# Designing a minibinder for an NrS-1 polymerase-like protein

The target is the NrS-1 polymerase-like HBD domain-containing protein from Eubacteriales.

Target sequence: MALGVVDLYDGLGFMLGDGIFGVDIDGVELNDPVVREVLTTLNSYAEVSPSGKGIHVICLGKKPKGACRKANFECYDKRRFFTVTGNVIEPYRTLSYCTESIKPLYAKYLARQEKTFLTTPTHLGGGESLTDREVIEKASRSDKFSQLYHYGNDSGDASRNDMTLINMLIFWTGGNVAQIDRLYRSSALMRPKWDRRQSGSTYGQMTINKCLRTYRGSYYRHNYYN

Starting binder: MKELSSQVMIDGNDKLVIAVFDGNEVEILEIDLKDVMEELEGYDVEELKNSKLDADVFKEGNKHEVILYVDGEEAATFTVILLKEKR

The predicted pose of the binder on its target:
């Protein structure tokens, strides 16, 4: 199978370990040179998209790392259903192994030049008041917050994990000490050390105060999306 | 280069906001969304506002290399330089 094309039952069994990815072009006429380039390069199962204004190529193999979408070009292997219209573009009726053949197309159509932005430090403003439930719901959209708050099984330094969670809670609560303490206690990171006294205060109190003292940045504002 | 935890949001002033958690410090990187959208050809603003946004952030000095994810898929890479405040 040196050409990346396999017989359906021989190749399917072998290539399932390499995965499946799709290549979509939208908003083009079928006689556009980009369509011929993609079809001849991948030489895999291809069909006209449901809209009639593009193509959908299904490939065996592994897609390149990096961005999955640029302009009207997509290369994806996750969170997508493969829709088969059956409007096949002849002779592209069979799946091919495209791990190598996708690379020049990816470099041409999906690769990006590096961009640099400049920004200045943001000063803290007033925060909005959120309930504990609202904080948990919004903050849990972050994978890191969910890891620390819900699972607590990060193999990192326990004290560093504590400070990371507290800094996220400072952002969401506007620095509300009572609310930060309450939310930490409901997290999977909670442990008896939180309440151990050290020099007239608890480890938890000292940790919150340290994070507040060093916090630089904005608090959550009511009008954030996401 | 040091990998740091982050949280990514779009605010009501159409800024992309990346809160970067560096141990004892939190840095807020703000970028005009219109400028970021130039790096996100194929996306639109309403799509982003309704998506789960995440980032991998790698810091060296005042330089932050950012890999932005939209609903778990890599969407853009860029660098953010945090300038010193004029005082």

Nothing here was measured: all structures and effects on binding are a model's predictions.

1. What do G42Q, E74I and L83Q do to the starting binder, our first parent? They make it a poorer predicted binder. In the parent, G42 and E74 hydrogen-bond through their backbones to target R69 and C68, while L83 rests against target T120. The variant cannot be placed reliably, so its contacts are unknown and no single change can be blamed.

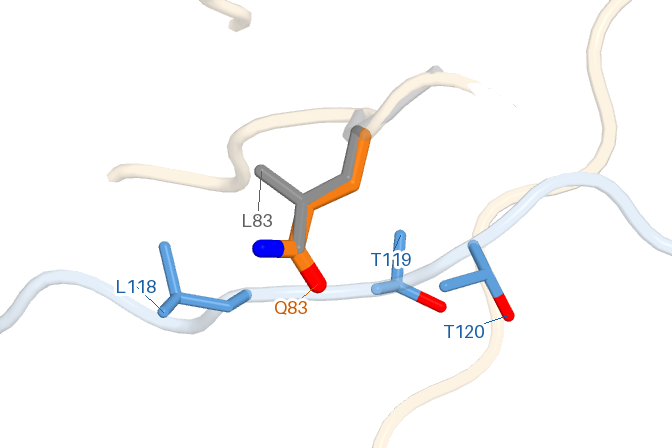
L83Q, overlaid on the parent's pose, near target L118, T119 and T120, with the old side chain gray, the new one orange and target residues blue. The close-ups each come from a single predicted structure, whose polar contacts are dashed; the description keeps to bonds found in a majority of the models.

2. How does the parent respond to M9N, D11N and I31V? The variant ranks lower. M9 lay against target F171 and Y224, D11 formed a salt bridge with target R221, and I31 touched target F117. No dependable pose emerges, but a short, polar asparagine plausibly suits those aromatic rings less well than methionine.

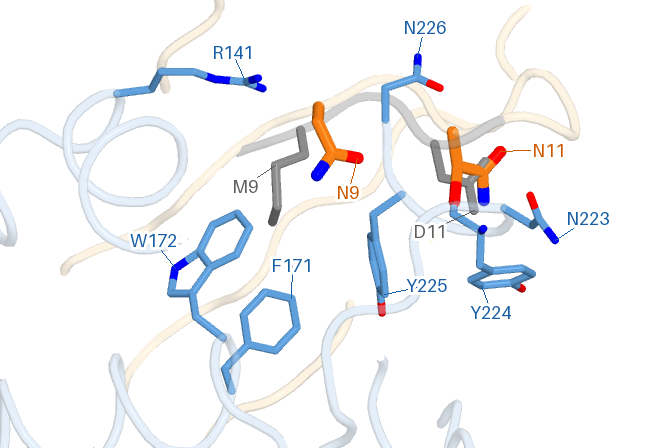
M9N and D11N, with target residues including F171, W172 and Y224.

3. What follows from E30D, E47K and K49Y? The rank is about the same, and the parent stays. The shorter D30 keeps its backbone bond to target T119 but loses the links to T122 and R221. Reversing the charge at binder position 47 removes a salt bridge to target R69, while Y49 meets target Y225 as lysine did. Neither salt bridge appears essential.

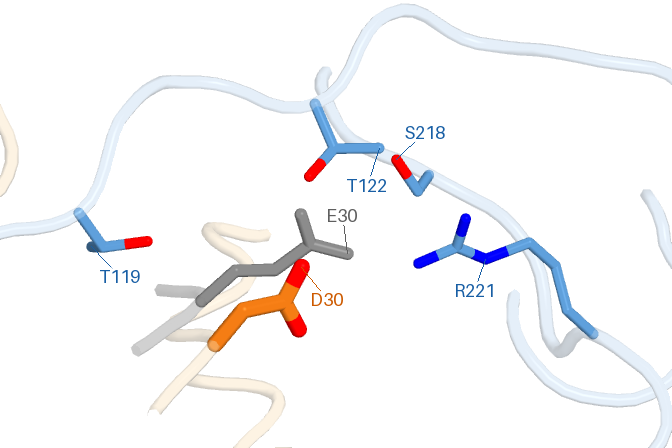
E30D, with target T119, T122, S218 and R221.

4. What about E30A with L82D? This is a poorer predicted binder, with no trustworthy pose. Round 3 suggested that E30's side-chain bonds can be spared, so suspicion falls on L82D. It puts a charge where leucine lay along target T119, T120 and P121, although the changes were not tested separately.

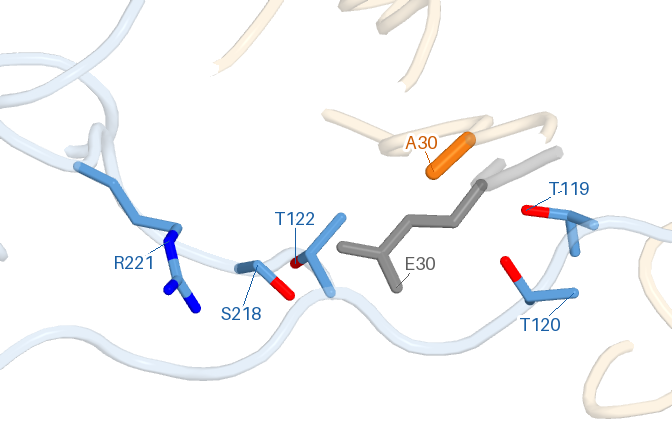
E30A, with target T119, T120, T122, S218 and R221.

5. Do V8A and D54L move the ranking? It stays roughly level, and neither is kept. Binder position 8 only grazes target N226 before and after. D54 brushed target R141, and leucine brushes R141 and D143. Such marginal contacts probably contribute little with either side chain.

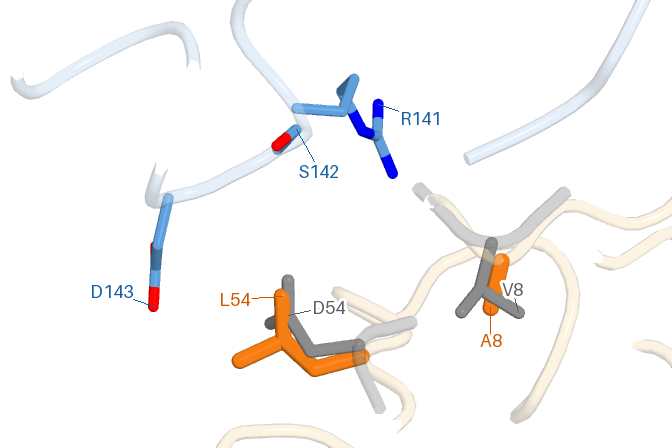
D54L and V8A, with target R141, S142 and D143.

6. Where do E25S, E74S and A75T leave the design? It is a comparable predicted binder, so the parent remains. Binder position 25 stays peripheral. S74 still touches target C68 but loses the backbone bond to it and the contacts with G66 and A67, while T75 lacks alanine's backbone bond to target R112. New salt bridges to target K78, R79 and K115 may compensate.

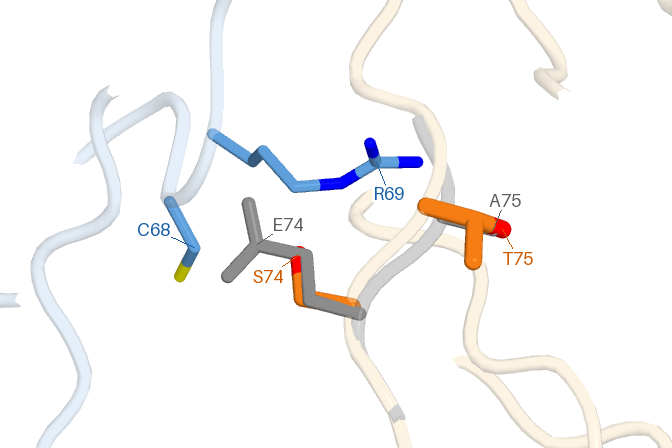
E74S and A75T, with the parent overlaid on the new pose, near target C68 and R69.

7. What happens with M9I, V26E and V36F? The design ranks far lower, and its placement is uncertain. All three positions made nonpolar contact: M9 with target F171 and Y224, V26 with N167 and Y215, and V36 with F117. Branching at 9, a partly buried charge at 26 or extra bulk at 36 could each spoil the fit.

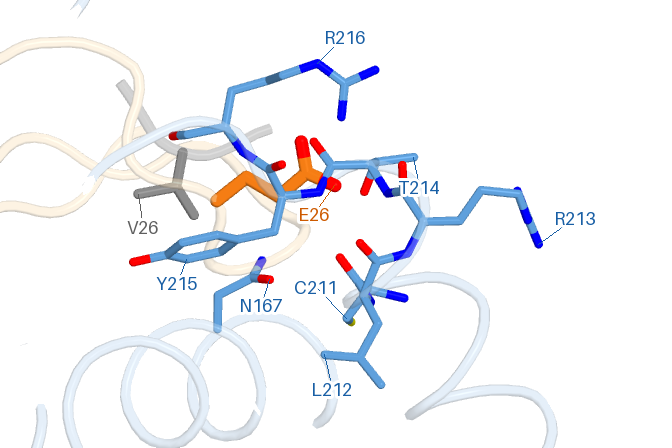
V26E, overlaid on the parent's pose, with target residues including N167, T214 and Y215.

8. How do S5I and N24D fare? They rank about even with the parent and are not carried forward. Serine scarcely reached target K144, whereas I5 lies against K144 and T164. D24 keeps the backbone bond to target T214 and sits more snugly against it. The added contact brings no clear predicted benefit.

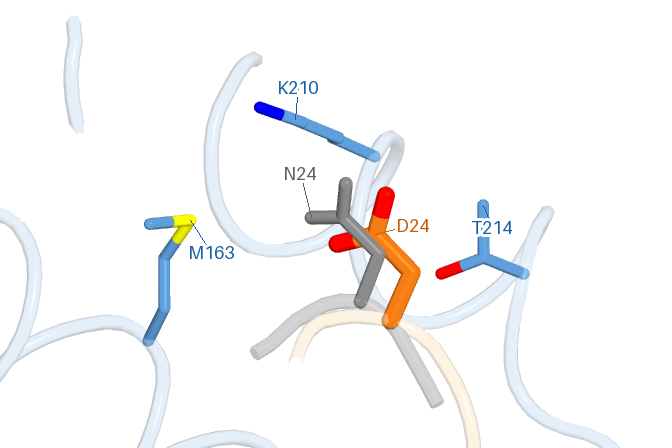
N24D, with target M163, K210 and T214.

9. What is the effect of D11N, G12I and I81F? The rank hardly shifts, so the parent stands. N11 gives up the salt bridge to target R221 but still touches Y224, and I12 adds side-chain contact with target N223 and Y225. F81 keeps isoleucine's contacts with target T116 and L118 and its backbone bonds to F117 and T119. Such strand pairing can plausibly accommodate different hydrophobic side chains.

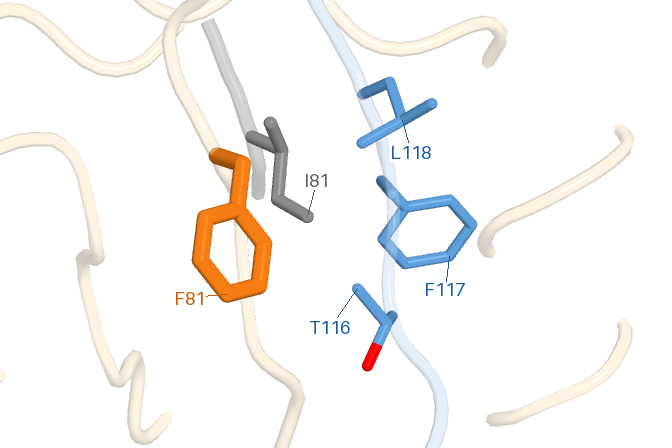
I81F, with target T116, F117 and L118.

10. How does E74L with F78E compare? It is a poorer predicted binder that settles into no convincing pose. F78 lay against target K115 and F117, and glutamate would replace that broad nonpolar surface with a charge. E74L may also matter: serine was tolerated beside target C68, but both designs with a large hydrophobic residue there ranked lower.

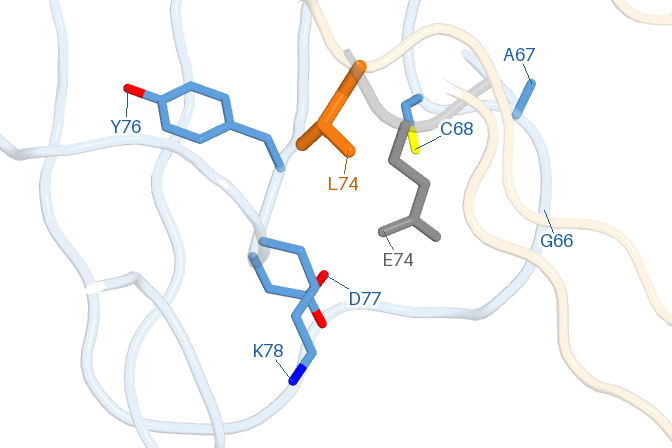
E74L, with target residues including G66, A67 and C68.

11. What comes of N24P and E39A? The result is a better predicted binder and becomes the parent. In place of asparagine's backbone bond to target T214, P24 nestles against T214 and bonds backbone to backbone with R216. Proline may steady this binder loop. A39 still touches target K115 but loses its bond to R112. Either change could be responsible for the gain.

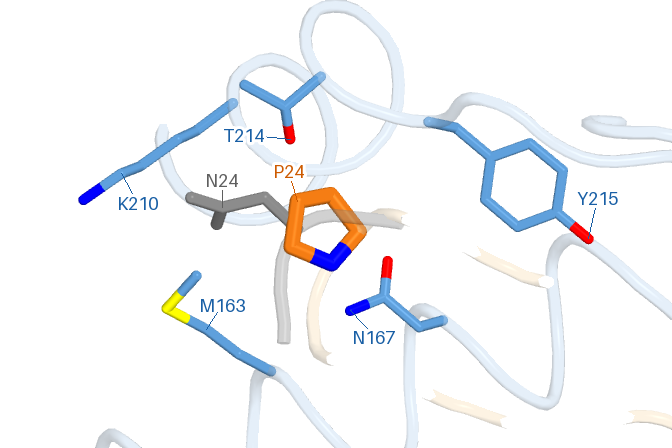
N24P, with target M163, N167, K210, T214 and Y215.

12. What do S5D, Q7M and D11N do to this new parent? The design ranks far higher, and all three are carried forward. D5 adds a salt bridge to target K144, which serine merely touched. Q7 met target S142 and W172, whereas M7 reaches S142, M168 and F171, a largely nonpolar patch suited to methionine. Binder position 11 shifts from target N223 to Y224, and binder D22 gains a salt bridge to target R160. Since D11N was also in the neutral round 9, the other two changes seem likelier contributors.

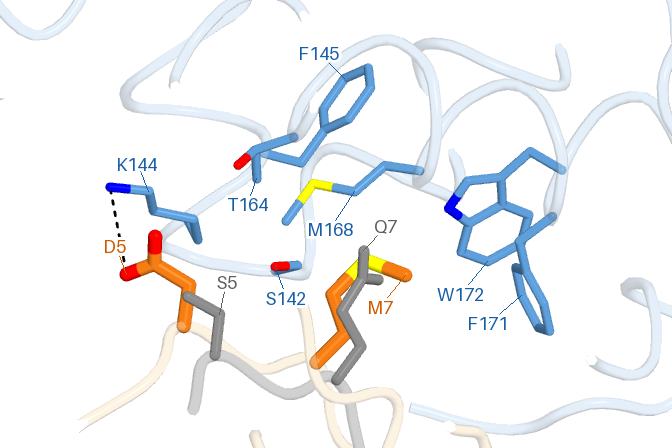
Q7M and S5D, with target residues including S142, K144, M168, F171 and W172.

13. And if M9P and E41K are added? The variant is a much poorer predicted binder, without a reliable pose. M9 touched target F171, W172 and Y224. Proline would shorten that reach and remove a backbone hydrogen-bond donor from a binder strand. E41 lay against target K70 and bonded through its backbone to A71 and R112, so lysine brings positive charge to an already basic area.

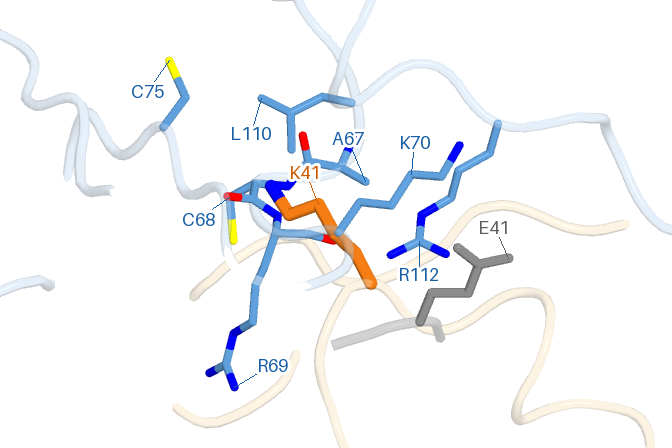
E41K, overlaid on the parent's pose, with target residues including R69, K70 and R112.

14. What about E41K alongside V36A and V45P? This design ranks higher and takes over as parent. K41 loses glutamate's steady contacts, position 36 still only skims target F117, and position 45 has no lasting contact before or after. Elsewhere, binder M7 gains target W172, and binder N11 reaches target Y219 and Y220. The changed residues' own contacts do not explain the improvement. Tolerance of E41K here points to M9P as the likelier problem in round 13.

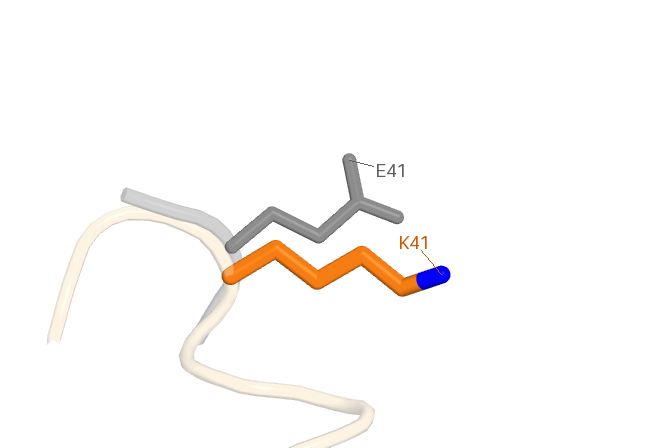
E41K, with the parent overlaid on the new pose and no target residue near enough to draw.

15. How do E3D, P24W and I28Y affect the design? It ranks far lower, and the parent is retained. The shorter D3 loses the salt bridge to target K78. W24 lies against target S159, R160 and M163, giving up proline's contact with K210 and backbone bonds to N167 and T214. Y28 adds a hydrogen bond to target Y215, but binder D22 loses its salt bridge to target R160. Tryptophan may displace the loop, though its effect is not isolated.

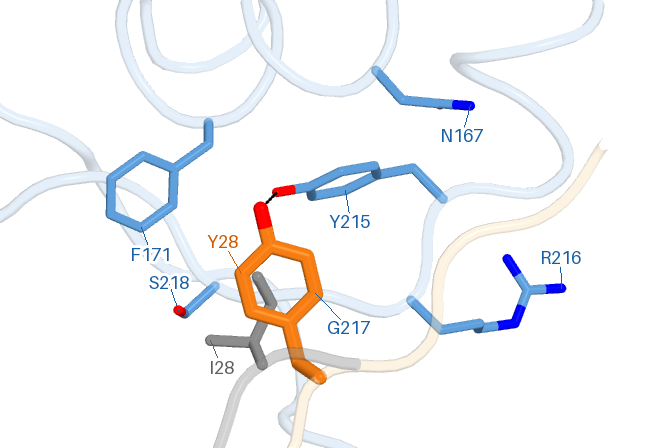
I28Y, with target residues including F171, Y215 and G217.

The best design comes from round 14 and carries S5D, Q7M, D11N, N24P, V36A, E39A, E41K and V45P. It is a far better predicted binder than the start, with a confidently modelled interface.

Final binder: MKELDSMVMINGNDKLVIAVFDGPEVEILEIDLKDAMEALKGYDPEELKNSKLDADVFKEGNKHEVILYVDGEEAATFTVILLKEKR

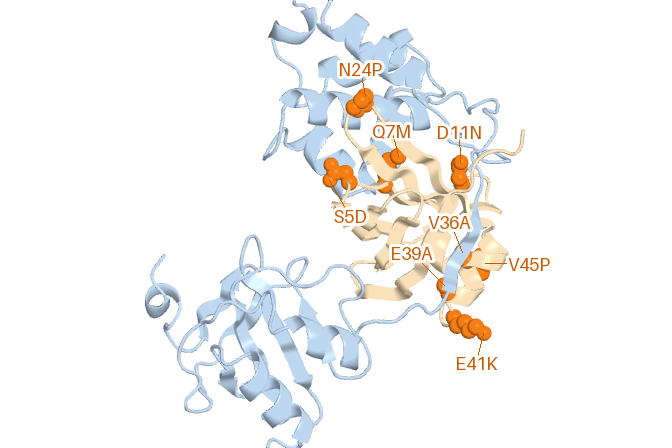
The final complex, with the target pale blue, the binder pale orange and side chains that differ from the start as orange spheres.

The predictions favor a binder that pairs its backbone with the target's K115–T119 strand through positions 79, 81 and 83. Hydrophobic F78, I81 or F81, and L82 cover that strand and the following loop. On the target's helices, the predictions favor flexible, nonpolar M7 and M9 against F171 and W172, with F21 beside M168. Compact P24 sits by target K210 and T214, and aliphatic V26 and I28 meet target Y215. Acidic binder residues pair with nearby basic ones on the target: D5 with K144, D22 with R160, and E3 with K78.

The starting salt bridges from binder positions 11, 30 and 47 look dispensable. The predictions argue against acidic residues at binder positions 26, 78 and 82, replacing M9, and tryptophan at 24. Each of these was tried only alongside other changes, so these cautions remain inferences.